# Mutating a nanobody against 7,8-dihydroneopterin aldolase

A cysteine on a strand stands out among the loops and helix faces that form this site on 7,8-dihydroneopterin aldolase, a folate biosynthesis enzyme, here from Verrucomicrobiota. The binder is a nanobody (VHH) of 117 residues. All structures and binding outcomes below are predicted, and none is measured.

Target sequence: MFSRKNRTADLILVEELELRSRIGITEEERAEPQRLTVSLELEPARSLSGLGDDLAATVDYFRVCEAVKQLAAERPRSLLETLAEEIAQLILGKFAVCGVTVEVRKYILPDTRWVAVRLRRPE

Starting nanobody: QVQLQESGGGLVQPGGSLRLSCAASGSFSGILNAGWYRQAPGKQREPVAISTSRGRTWYAEPVKGRFTISRDNAQNKVYLQMNSLKPEDTAVYYCWLVLDGYIEASWGQGTQVTVSS

Predicted complex (target, then binder):
Amino acid sequence: MFSRKNRTADLILVEELELRSRIGITEEERAEPQRLTVSLELEPARSLSGLGDDLAATVDYFRVCEAVKQLAAERPRSLLETLAEEIAQLILGKFAVCGVTVEVRKYILPDTRWVAVRLRRPE
Amino acid sequence: QVQLQESGGGLVQPGGSLRLSCAASGSFSGILNAGWYRQAPGKQREPVAISTSRGRTWYAEPVKGRFTISRDNAQNKVYLQMNSLKPEDTAVYYCWLVLDGYIEASWGQGTQVTVSS
């Protein structure tokens, strides 16, 4: 039996990026943008070591954040899972990121601080 | 500059197969991520398949089990094998590549796939 206690690859982290998104299973819920946050773990396709202060050698997290905010705002969706999947695919298809973990949090229920979907792509 | 050339599209009957190819040329060190998007008339472009630099793949749910992405890094080519094609697979298919030394992905001009019964 194998133990999976390994050091992780280098990561670029985005913690609780604010999003405004029309999301929910009802028309009423989707009528107005609501606050979400997204947290990202970006596994860069290249090592973060030895690359000489060159933006082209790493992941431009500012552009990642801008693209994610735009994606979340541009259309309504029913499920957090759908938004989280689209965020993962946007990042993988546009930036030098070979793995991404996406956690989208929704702050709507009175009995909990938040509910969230977390997924990693590729699986 | 980098140029991507797609080929292999065309007209095929339902249940048929096609293999798309994407060739990258120009000034770059290598291919990091590669993938295919498609766009049907009147619809938004949607992702189809992704191959990461570390050899893992992702497929959109409607194509799982039918489509296979592969790459030939020595020839700077990326392929999409499309089996059991359905009319709903009709779209323009675009390859995209994240190239070593570039901030964002490069895109091809697209190749038409038509599945007609």

Numbering runs sequentially along each chain, without an antibody scheme. Each candidate makes one mutation in the working design, the best nanobody so far, and is compared with it.

## Candidate 1

What is the expected effect of S to F at position 53, in CDR2?

Result: Predicted binding is greatly impaired. Serine only grazes target A45 and C98, and with phenylalanine the nanobody cannot be placed confidently. There may be too little room for a ring.

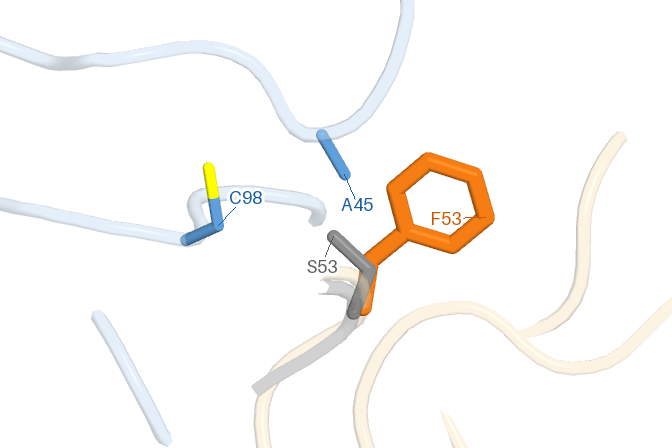
S to F at position 53 near target A45 and C98, with the old side chain gray, the new one orange and target residues blue. In every panel, a dashed line is a polar contact in that particular model; the text follows the consensus of the predictions, so the two can differ.

## Candidate 2

Is V to S at position 98, in CDR3, worth keeping?

Result: No, predicted binding declines steeply. Valine rests against target F95 and A96, while serine yields no reliable complex. A small hydroxyl side chain probably covers this nonpolar patch poorly.

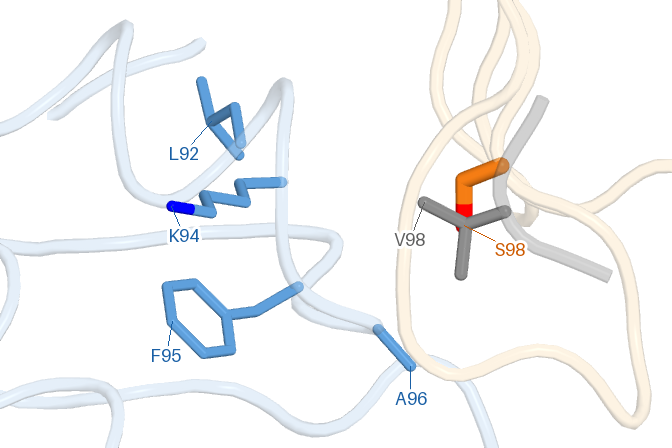
V to S at position 98, with target L92, K94, F95 and A96.

## Candidate 3

Does R to L at position 54, in CDR2, improve on the working design?

Result: No, modelled binding is far weaker. Arginine forms a salt bridge with target E43, hydrogen bonds to the P44 backbone and lies against C98. Leucine can supply neither polar interaction, which may explain why no convincing bound arrangement emerges.

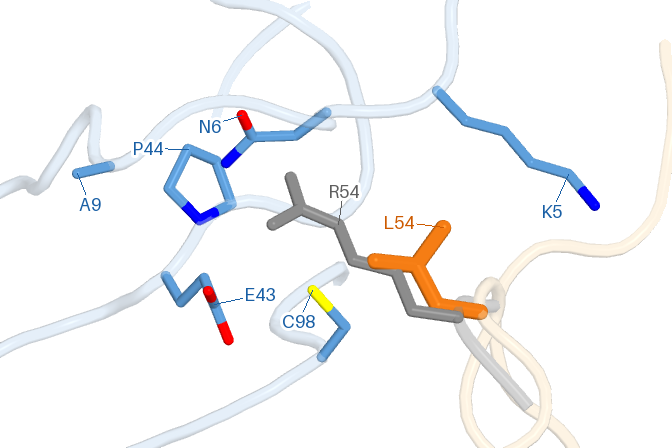
R to L at position 54, with target E43, P44 and C98.

## Candidate 4

If we introduce D to N at position 100, in CDR3, does predicted binding go down?

Result: Yes, it drops. Aspartate makes a salt bridge with target R46, and asparagine leaves the nanobody's placement uncertain. The two are similar in size, so the lost charge is the likely cause.

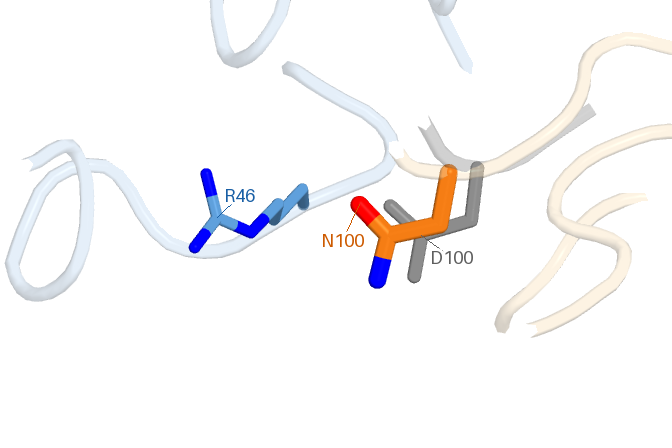
D to N at position 100, with target R46.

## Candidate 5

How is I to Q at position 103, in CDR3, expected to affect binding?

Result: Predicted binding improves, and Q103 enters the working design. Isoleucine simply leans on target L55 and A56. Glutamine keeps the A56 contact and hydrogen bonds to the backbone of target L55, T58 and D60. Its amide appears to suit the exposed backbone here.

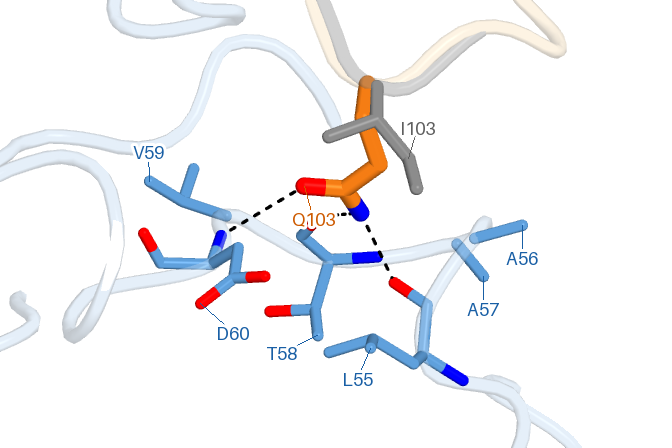
I to Q at position 103, with target L55, A56, T58 and D60.

## Candidate 6

Would T to N at position 52, in CDR2, be worth adopting?

Result: No, computed binding declines sharply. Threonine sits against target C98 and P122. Asparagine adds a hydrogen bond to the target's C98 backbone but gives up P122, and binder R54 loses its bond to the target's P44 backbone. The new bond may come at the expense of the loop's fit.

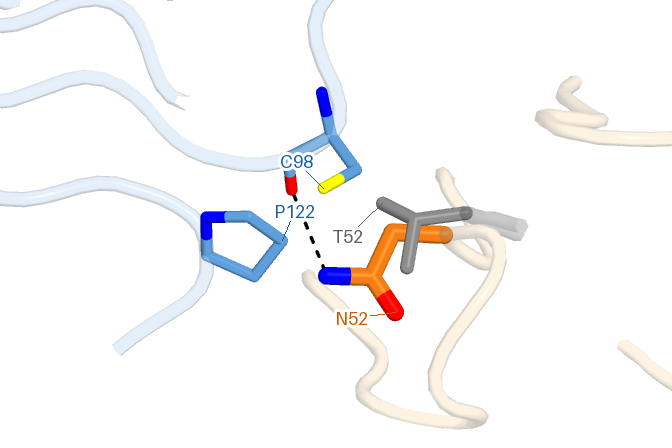
T to N at position 52, with target C98 and P122.

## Candidate 7

Does A to S at position 105, in CDR3, improve predicted binding?

Result: Yes, it improves, and S105 is carried forward. Serine retains alanine's backbone-to-backbone hydrogen bond with target K94 and adds a bond to the G93 backbone, a plausible source of the gain.

Contacts also shift elsewhere. Binder N33, S53 and W58 settle against target C98, A45 and P122, respectively. Binder N33 and R56 lose bonds to the backbone of target L92 and E123, and binder T52 leaves target P122.

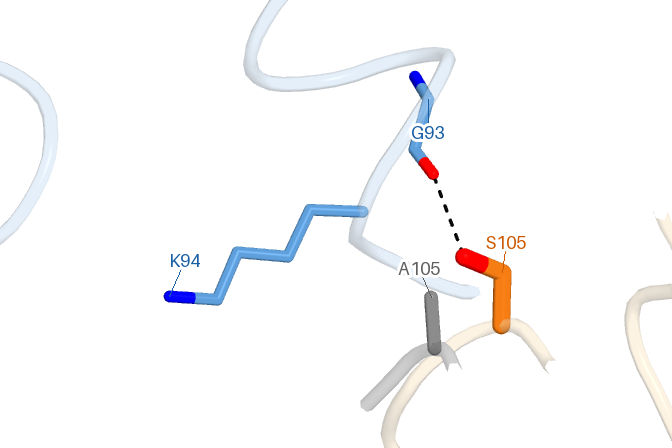
A to S at position 105, with target G93 and K94.

## Candidate 8

With T to G at position 52, does modelled binding go down?

Result: Yes, it drops a long way. Threonine contacts target C98, whereas glycine gives no dependable complex. Removing the side chain probably costs packing and loosens CDR2. Together with the asparagine result, this suggests that threonine's particular shape matters.

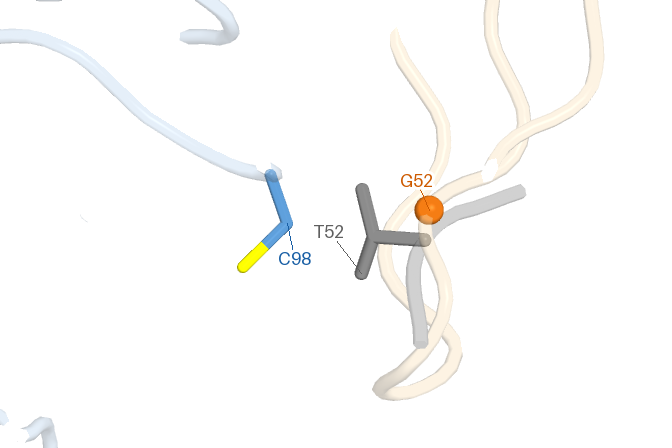
T to G at position 52, with target C98.

## Candidate 9

What outcome is expected from L to A at position 32, in CDR1?

Result: Predicted binding is severely impaired. Leucine lies against target A45 and R46, while alanine touches A96 instead. Binder N33 gains bonds to the target backbone, but the salt bridge from binder D100 to target R46 disappears. Leucine's bulk may help hold that arginine in place.

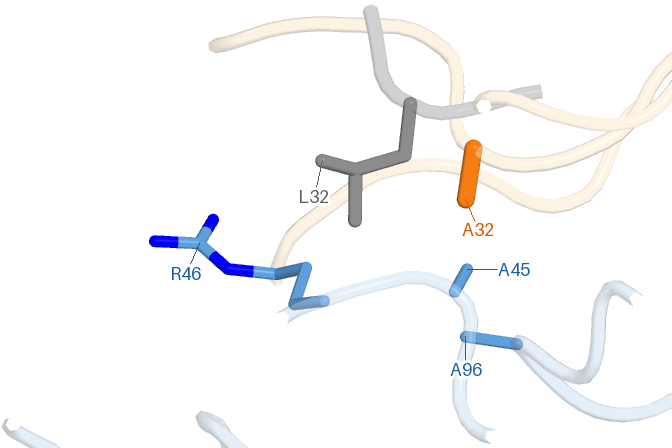
L to A at position 32, with target A45, R46 and A96.

## Candidate 10

Is D to Y at position 100 a mutation to keep?

Result: No, predicted binding declines heavily. Tyrosine lies against target R46 and hydrogen bonds to it, but the salt bridge is gone, as is binder S53's contact with target A45. A neutral hydrogen bond seems a poor substitute for the charge pair.

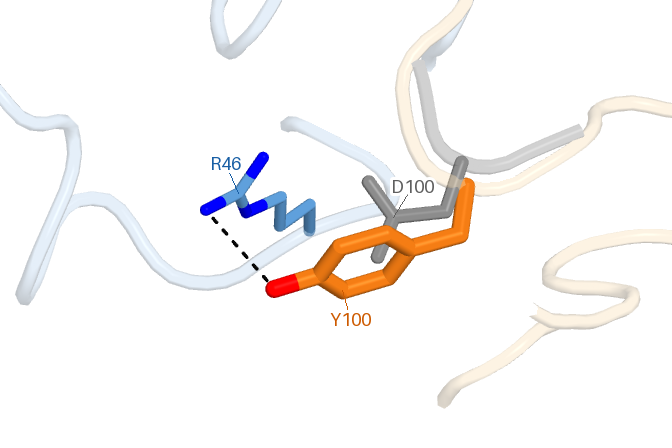
D to Y at position 100, with target R46.

## Candidate 11

Now that the working design carries Q103 and S105, does D to N at position 100 improve it?

Result: No, computed binding declines again. Asparagine only brushes target R46, where aspartate forms a salt bridge. The same outcome in both backgrounds strengthens the case for negative charge.

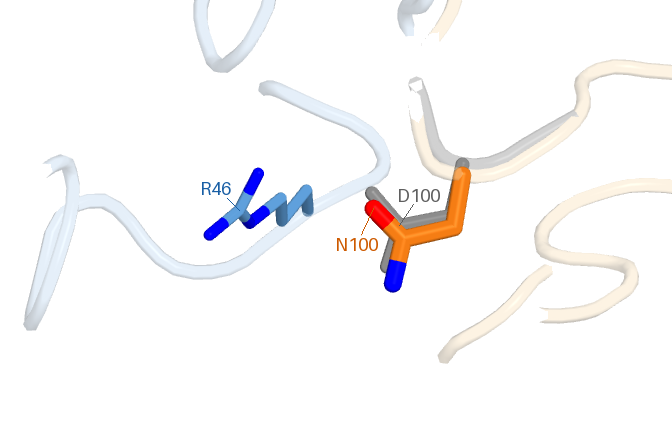
D to N at position 100, beside target R46.

## Candidate 12

If we introduce Q to R at position 103, does predicted binding fall?

Result: Yes, it falls. Arginine makes a salt bridge with target D60, contacts L55 and A56, and pairs its backbone with that of A96. However, glutamine's hydrogen bonds to the backbone of target L55, T58 and D60 are lost, and they appear to be worth more.

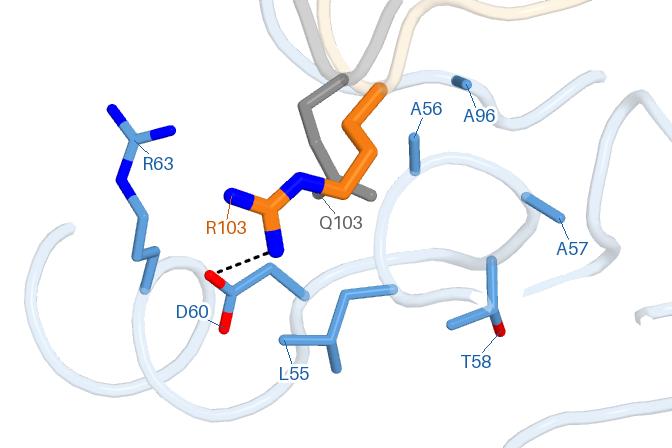
Q to R at position 103, with target L55, A56, T58, D60 and A96.

## Candidate 13

What should we expect from D to L at position 100?

Result: Modelled binding is greatly impaired. Leucine touches target R46 but cannot pair with its charge. Binder L32 also loses that arginine, and binder Q103 and S105 lose hydrogen bonds to target D60 and K94, respectively. The salt bridge may help seat the rest of CDR3.

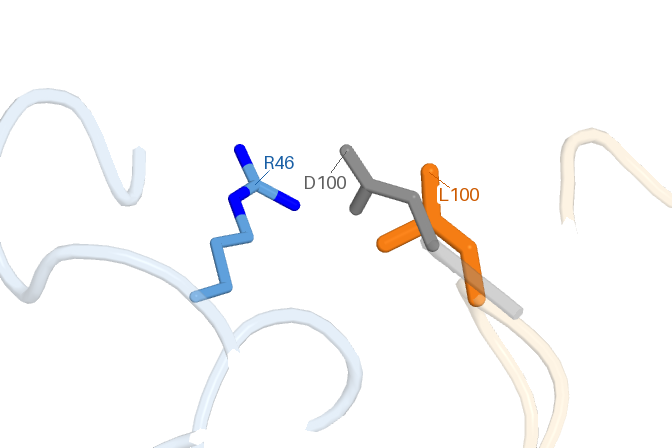
D to L at position 100, with target R46.

## Candidate 14

Would W to I at position 58, in CDR2, be worth keeping?

Result: Yes, predicted binding improves, and I58 joins the working design. Both side chains rest on target P122, so that contact does not explain the gain. Binder R56 regains its hydrogen bond to the target's E123 backbone, perhaps because the smaller isoleucine lets CDR2 fit the target's C terminus better.

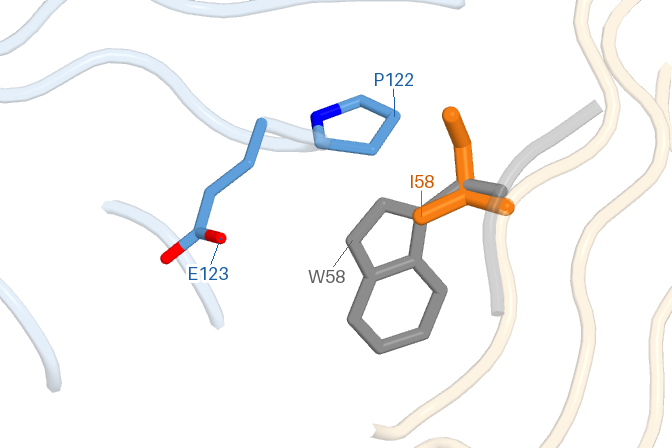
W to I at position 58, with target P122 and E123.

## Candidate 15

Compared with the working design, does Q to Y at position 103 improve computed binding?

Result: No, it declines greatly. Glutamine bonds to the backbone of target L55, T58 and D60, and by now also pairs backbone to backbone with A96. Tyrosine merely skims these residues. Its rigid ring probably cannot fit where the slender amide does.

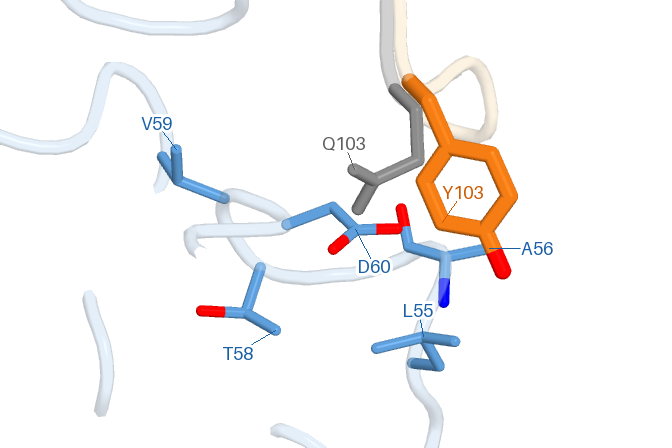
Q to Y at position 103, with target L55, A56, T58 and D60.

## Candidate 16

Does predicted binding go down with G to D at position 101, in CDR3?

Result: Yes, it drops. Glycine scarcely meets target A56, and aspartate only grazes A56 and R46, while binder Q103 gains packing against target A56. These contacts do not explain the loss, though the loop may need glycine's flexibility.

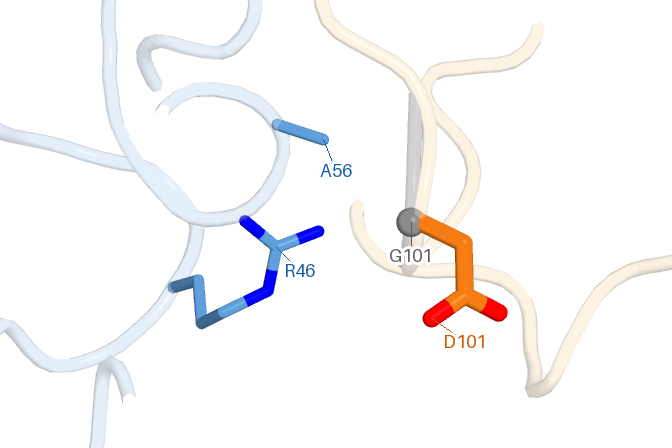
G to D at position 101, with target R46 and A56.

## Candidate 17

What is the expected outcome of R to N at position 56, in CDR2?

Result: Predicted binding is impaired. Arginine sits near the like charges of target R4 and R120, yet hydrogen bonds to the backbone of P122 and E123. The shorter asparagine makes no lasting contact, so those bonds seem to outweigh any repulsion.

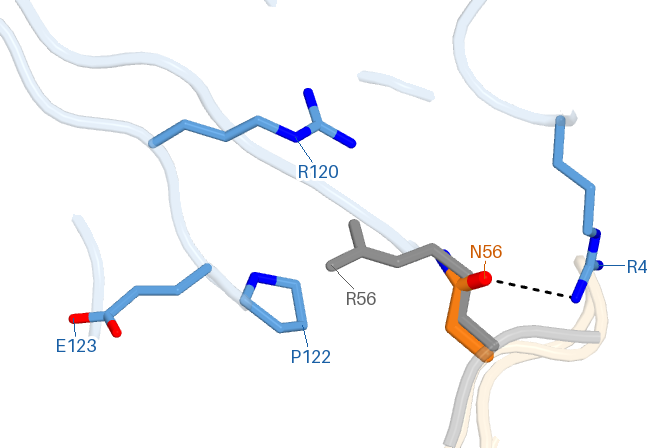
R to N at position 56, with target R4, R120, P122 and E123.

## What this target wants from a binder

The best design is candidate 14, which combines I to Q at position 103, A to S at position 105 and W to I at position 58. Its predicted binding is far better than that of the starting nanobody, and its interface is modelled with moderate confidence.

Final nanobody: QVQLQESGGGLVQPGGSLRLSCAASGSFSGILNAGWYRQAPGKQREPVAISTSRGRTIYAEPVKGRFTISRDNAQNKVYLQMNSLKPEDTAVYYCWLVLDGYQESSWGQGTQVTVSS

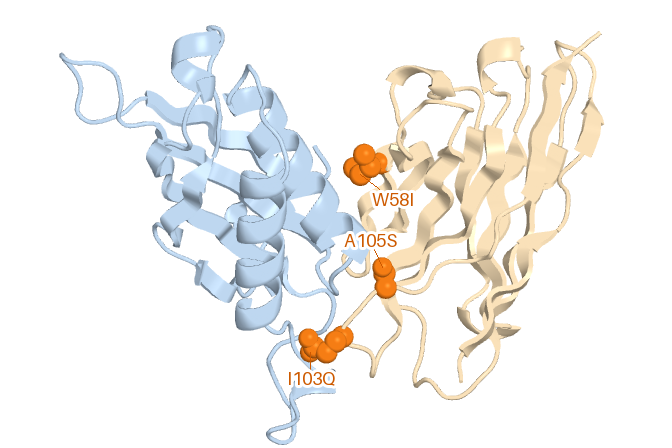
The final complex, with the target pale blue, the binder pale orange and side chains that differ from the start as orange spheres.

The predictions favor polar side chains that reach the target's backbone: glutamine at binder position 103 for target L55, T58 and D60, serine at 105 for target G93, and arginine at 56 for the target's C terminus. They also favor charge pairs, with aspartate at 100 facing target R46 and arginine at 54 facing target E43. Binder E104 pairs with target R63, and binder N33 and W96 bond to target backbone, but no candidate tests these positions.

For packing, the predictions favor leucine at binder position 32 against target A45 and R46, valine at 98 against target A96, threonine at 52 against target C98, and isoleucine over tryptophan at 58 against target P122.

They argue against the rings tried at binder positions 53 and 103, removing the charge at 54 or 100, shrinking the side chain at 32, 52 or 98, and replacing glycine with aspartate at 101. They also discourage adding a contact at the expense of established backbone hydrogen bonds, as asparagine at 52 and arginine at 103 both do.